Q: The target is a bacterial universal stress protein: MIEYPKYKKVLFCTDFSENSDCAFDYAFGVAKRDEGILYILHVIPEIPNQYYSVLYSNRENFKKIKKAIQENIDERYQDQYLSQIKDKTKVRIVTRSGGEDEEILKFIRKENVDIIVMGTHGRTGLKHVFLGSVAEKIIRRSPIPVFVIPCKGKTGRT

The starting minibinder is: HRRVMVLRSQLRLLGINDPEEDVVEVELDDGEAVAEFAGRPVRVRLLSDDEFSLERNGAEVVRPVL

A: All structures and binding outcomes here are computed predictions, not measurements.

Q: The first design is S9K/G58T. The binder's helical Ser9 lies against target Glu71 and hydrogen-bonds to Asp74, while its Gly58 makes a backbone hydrogen bond to target Arg92. What happens?

A: It is a far poorer predicted binder, with no reliable placement on the target. Lysine may be too long for the serine's site, or threonine may strain the glycine's loop.

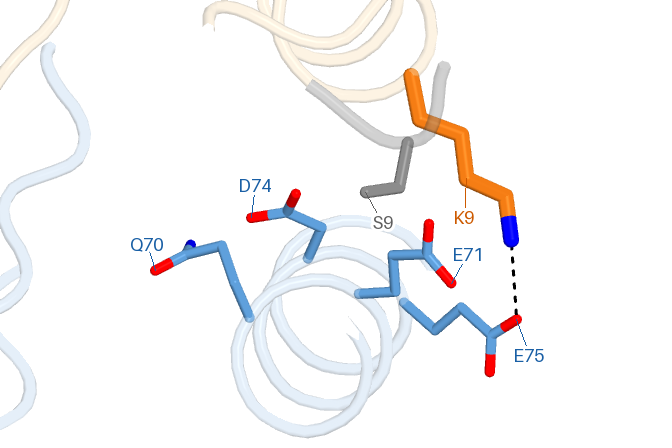
S9K near target Gln70, Glu71, Asp74 and Glu75, with the old side chain gray, the new one orange and the target blue. Here and below, any dashes link polar atoms that lie close in one sampled model; only those that persist from model to model count as bonds in the text.

Q: What about R12Y/E60W? Binder Arg12 rests on target Gln78. Binder Glu60 pairs its backbone with target Val91 and Ile93 and forms a salt bridge with Arg92.

A: This is a poorer predicted binder. Tyr12 still meets Gln78, and Trp60 keeps the backbone pairing and touches Arg92 without the salt bridge. Bulky rings may suit these sites badly.

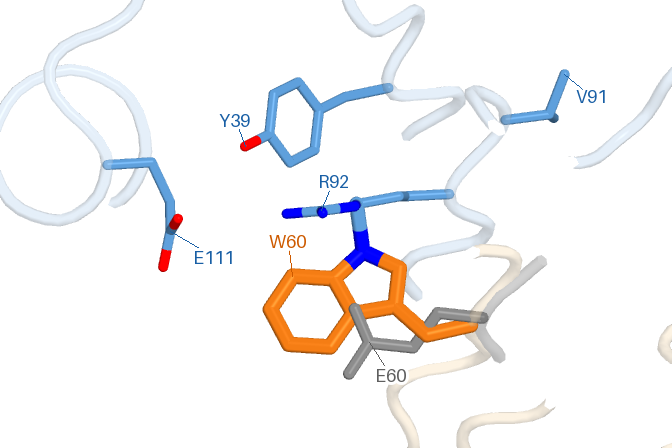
E60W with target Tyr39, Val91, Arg92 and Glu111.

Q: M5Q/S9N changes binder Met5, which has no lasting contact, and Ser9, the partner of target Asp74.

A: The result is a much poorer predicted binder. Gln5 stays unengaged, and Asn9 bonds to the backbone of target Glu71 instead of to Asp74. Binder Asp22 also loses its salt bridge to target Lys67. Position 9 probably needs serine's small size and hydroxyl.

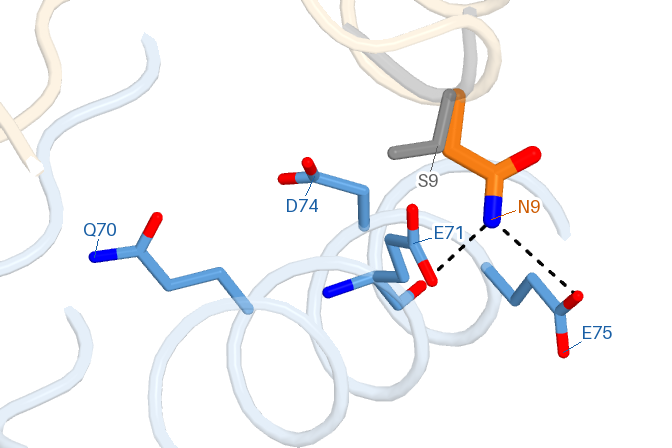
S9N with target Gln70, Glu71, Asp74 and Glu75.

Q: And E60K/V62A? Binder Glu60 bridges to target Arg92, while binder Val62 touches target Val94 and pairs its backbone with Ile93 and Thr95.

A: That makes a poorer predicted binder. Lys60 puts a positive charge beside Arg92, and Ala62 loses Val94 and the bond to Thr95. Repulsion and a looser strand could both contribute.

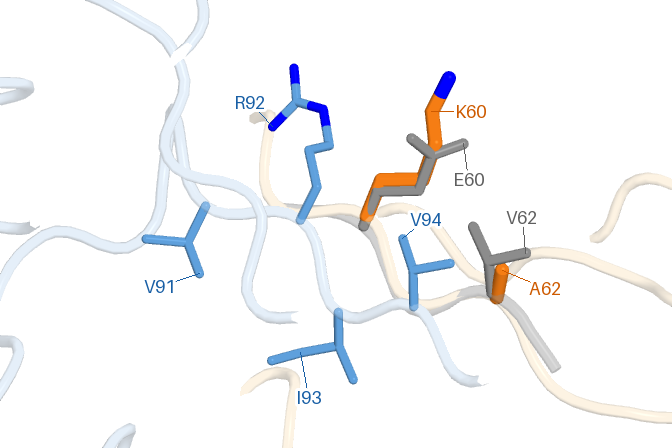
E60K/V62A with target Val91, Arg92, Ile93 and Val94.

Q: R12N/E60Q neutralizes binder Arg12, next to target Gln78, and Glu60, next to target Arg92. How does it fare?

A: Predicted binding is about the same, so the starting design remains the incumbent. Asn12 only grazes Gln78, while Gln60 keeps the backbone pairing and contact with Arg92. The salt bridge appears dispensable.

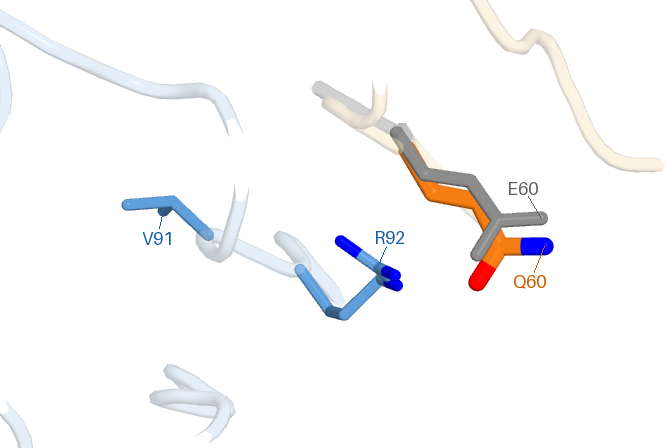
E60Q with target Val91 and Arg92.

Q: In L13E/E60L, binder Glu60 again changes beside target Arg92, along with Leu13, which nestles among target Asp74, Tyr77, Gln78 and Leu82.

A: It is a far poorer predicted binder, and its position becomes uncertain. A likely cause is forcing a negative charge into a partly hydrophobic pocket beside Asp74, though Leu60 may contribute.

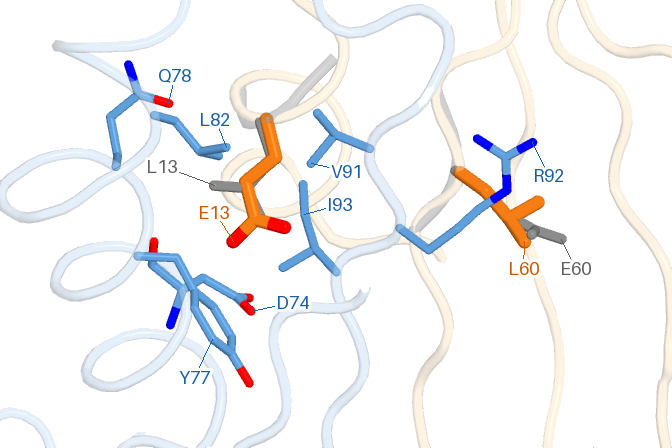
L13E/E60L with target Asp74, Tyr77, Gln78, Leu82, Val91, Arg92 and Ile93.

Q: What of V61I/L66I? Binder Val61 brushes target Ile93, and binder Leu66 lies along target Lys66, Lys67 and Gln70.

A: It is an equally good predicted binder, or nearly so, and is not kept. Ile61 meets Ile93 more fully, and Ile66 trades target Lys66 for Lys63. These conservative swaps seem to change little.

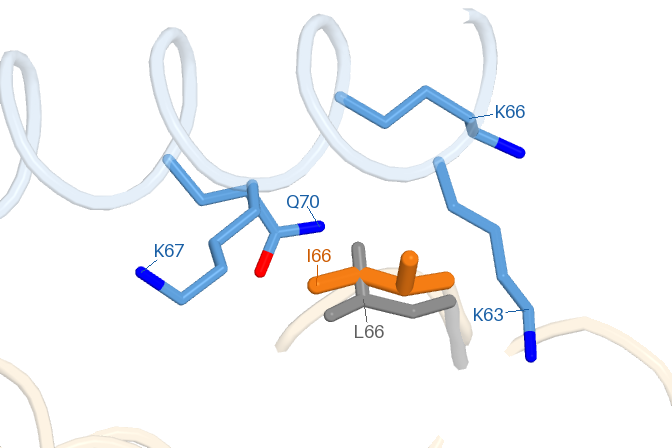
L66I with target Lys63, Lys66, Lys67 and Gln70.

Q: E60R/L66V alters the binder's salt bridge to target Arg92 and its leucine against target Lys66, Lys67 and Gln70.

A: A poorer predicted binder results. Arg60 keeps the backbone pairing but faces Arg92, and Val66 hardly reaches target Lys66. As with lysine at 60, charge repulsion is a plausible cause.

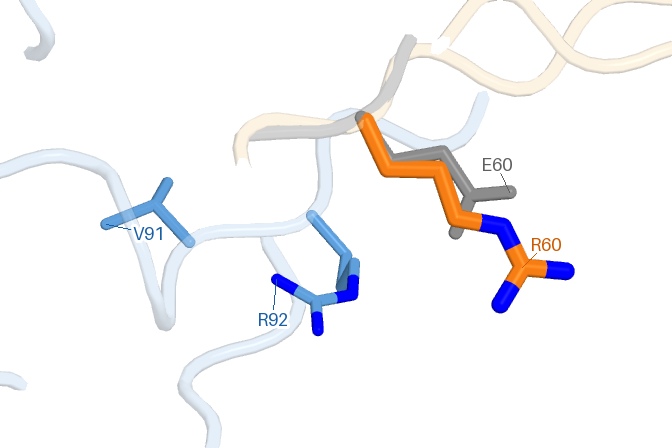
E60R with target Val91 and Arg92.

Q: Next is E60T/V62I, in the binder strand where Glu60 meets target Arg92 and Val62 meets Val94.

A: This is a better predicted binder and becomes the incumbent. Both residues keep those neighbors and their backbone bonds. Binder Leu13 now reaches target Ile93, and Gly58 pairs with target Lys90. Threonine and isoleucine both favor strands and may steady the pairing, though neither is tested alone.

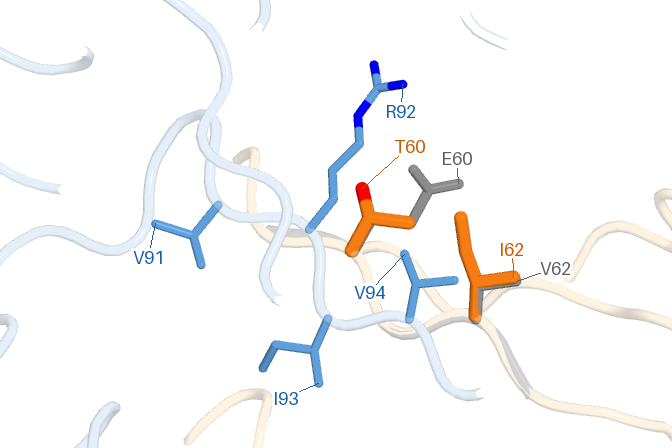
E60T/V62I with target Val91, Arg92, Ile93 and Val94.

Q: On that background, what does A59P/L66D do? Binder Ala59 touches target Lys88, and binder Leu66 touches target Lys66, Lys67 and Gln70.

A: It gives a better predicted binder, and both changes carry forward. Pro59 contacts target Leu82, Lys88 and Val91, while Asp66 only skims target Lys66. Binder Leu7 gains target Gln70, but the recent Ile93 and Lys90 contacts disappear. Proline may stiffen the loop and cover hydrophobic surface, and aspartate may suit the nearby lysines.

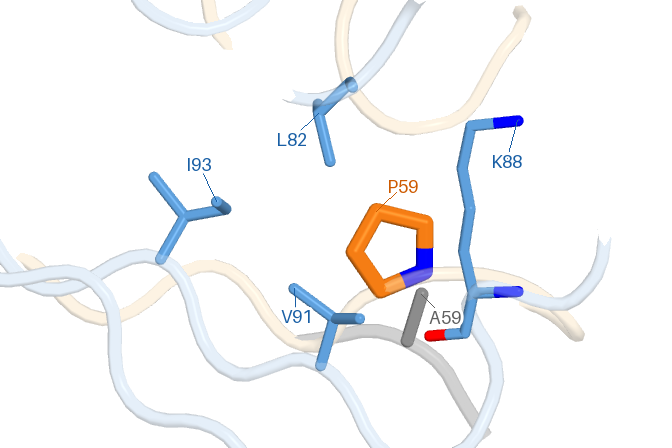
A59P with target Leu82, Lys88, Val91 and Ile93.

Q: Consider E51I/R63L. Binder Glu51 forms a salt bridge with target Arg96. Binder Arg63 forms one with target Asp74 and hydrogen-bonds to Ile93 and Thr95.

A: The design is a much poorer predicted binder and docks differently. Ile51 has no consistent partner, and Leu63 lands on target Pro145. Losing the Arg96 bridge or placing a sizable hydrophobic group at 63 may unseat it.

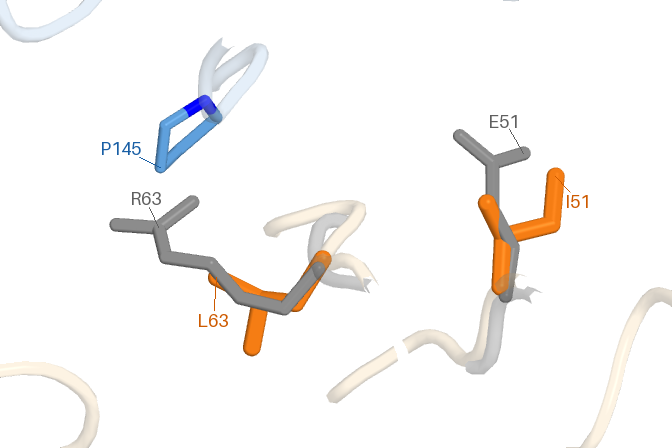
R63L/E51I with target Pro145, the two designs superimposed.

Q: E51Q/R63I replaces the same binder residues, the partners of target Arg96 and Asp74.

A: It is a poorer predicted binder, with a shifted pose. Gln51 bonds to the backbone of target Ile139, and Ile63 finds no stable contact. The same explanations could apply, and the pair cannot separate them.

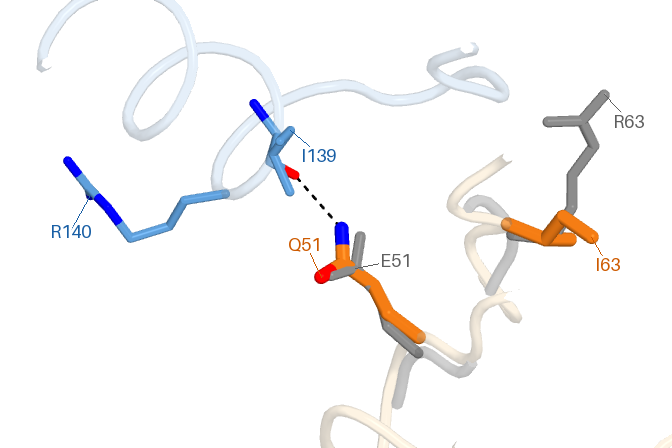
R63I/E51Q with target Ile139 and Arg140, the two designs superimposed.

Q: How about D22F/I62V? Binder Asp22 has a salt bridge to target Lys67, and binder Ile62 sits against target Arg92 and Val94.

A: With no dependable pose, it is a far poorer predicted binder. Valine at 62 pairs normally in the starting design, so suspicion falls mainly on swapping Asp22's charge for an aromatic ring.

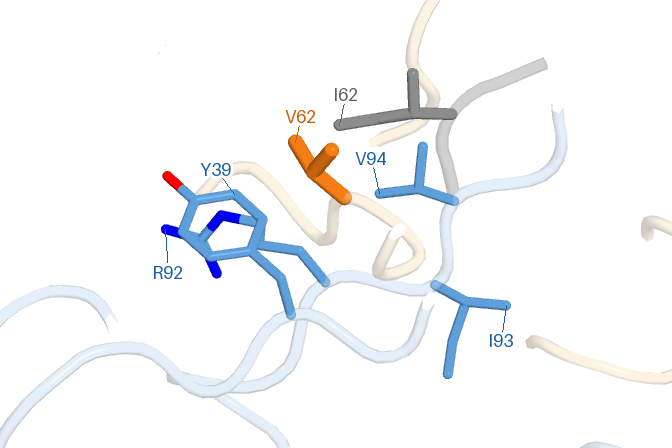
I62V on the incumbent's pose, with target Tyr39, Arg92, Ile93 and Val94.

Q: L13K/E51S changes binder Leu13, in the pocket by target Tyr77 and Leu82, and Glu51, which pairs with target Arg96.

A: This too is a far poorer predicted binder, without a convincing placement. The pocket probably resists either charge, although the missing acid at 51 could also matter.

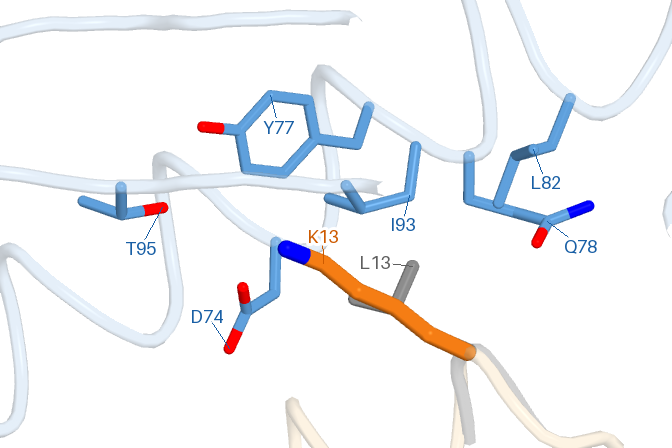
L13K on the incumbent's pose, with target Asp74, Tyr77, Gln78, Leu82, Ile93 and Thr95.

Q: In N57Y/D66Q, binder Asn57 has only glancing contact with target Thr89, as does binder Asp66 with target Lys66. What follows?

A: It is a much poorer predicted binder, and no clear pose emerges. Such light contacts do not explain the loss.

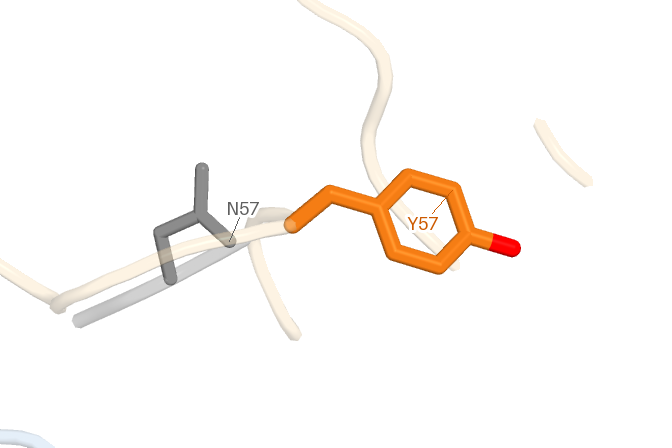
N57Y on the incumbent's pose, with no target residue near enough to draw.

Q: And M5R/R63A? Binder Met5 has no regular partner, while binder Arg63 engages target Asp74, Ile93 and Thr95.

A: This is a better predicted binder and takes over as the incumbent. Arg5 lightly touches target Lys67, Ala63 brushes Gln70 and Thr95, and binder Pro64 settles against Thr95. Arg63's bonds are therefore not essential here. A small residue may let the strand sit closer, though Arg5 could share the credit.

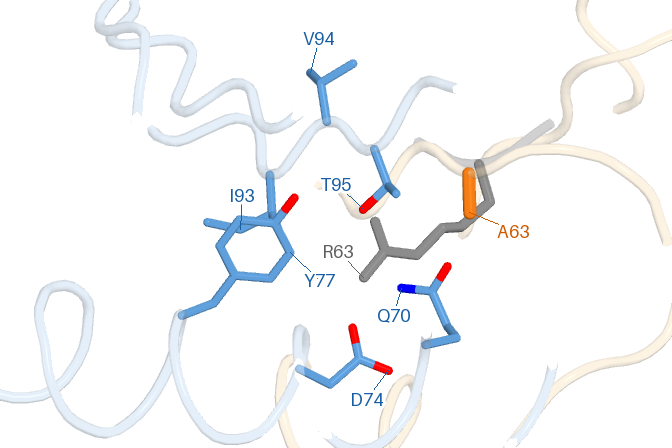
R63A with target Gln70, Asp74, Tyr77, Ile93, Val94 and Thr95.

Q: Which design is best overall?

A: That last one, a far better predicted binder than the start, with a confidently modelled interface. It carries M5R/A59P/E60T/V62I/R63A/L66D: HRRVRVLRSQLRLLGINDPEEDVVEVELDDGEAVAEFAGRPVRVRLLSDDEFSLERNGPTVIAPVD

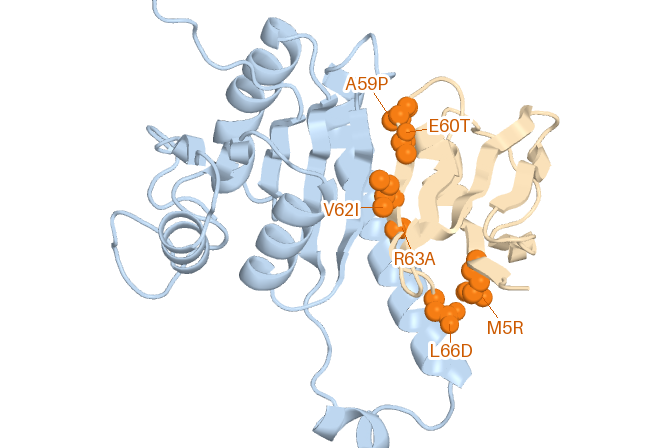
The final complex, with the target pale blue, the binder pale orange and the changed side chains as orange spheres.

Q: What does this target want from a binder?

A: The predictions favor a strand paired with target Val91, Ile93 and Thr95, with strand-forming threonine and isoleucine at binder positions 60 and 62. Around them, they favor proline at 59, small alanine at 63 and Pro64 against target Thr95.

Along the target's helix, they favor small, hydrogen-bonding Ser9 at Asp74, hydrophobic Leu13 by Tyr77 and Leu82, and Leu7 and Val23 against Lys67. The binder's acids also seem worth keeping, with Asp22 facing target Lys67 and Glu51 facing Arg96 and Lys110.

Because changes come in pairs, individual blame is inferred. Still, the predictions argue against larger residues at binder position 9, charge at 13, positive charge or a bulky ring at 60, and leucine or isoleucine at 63.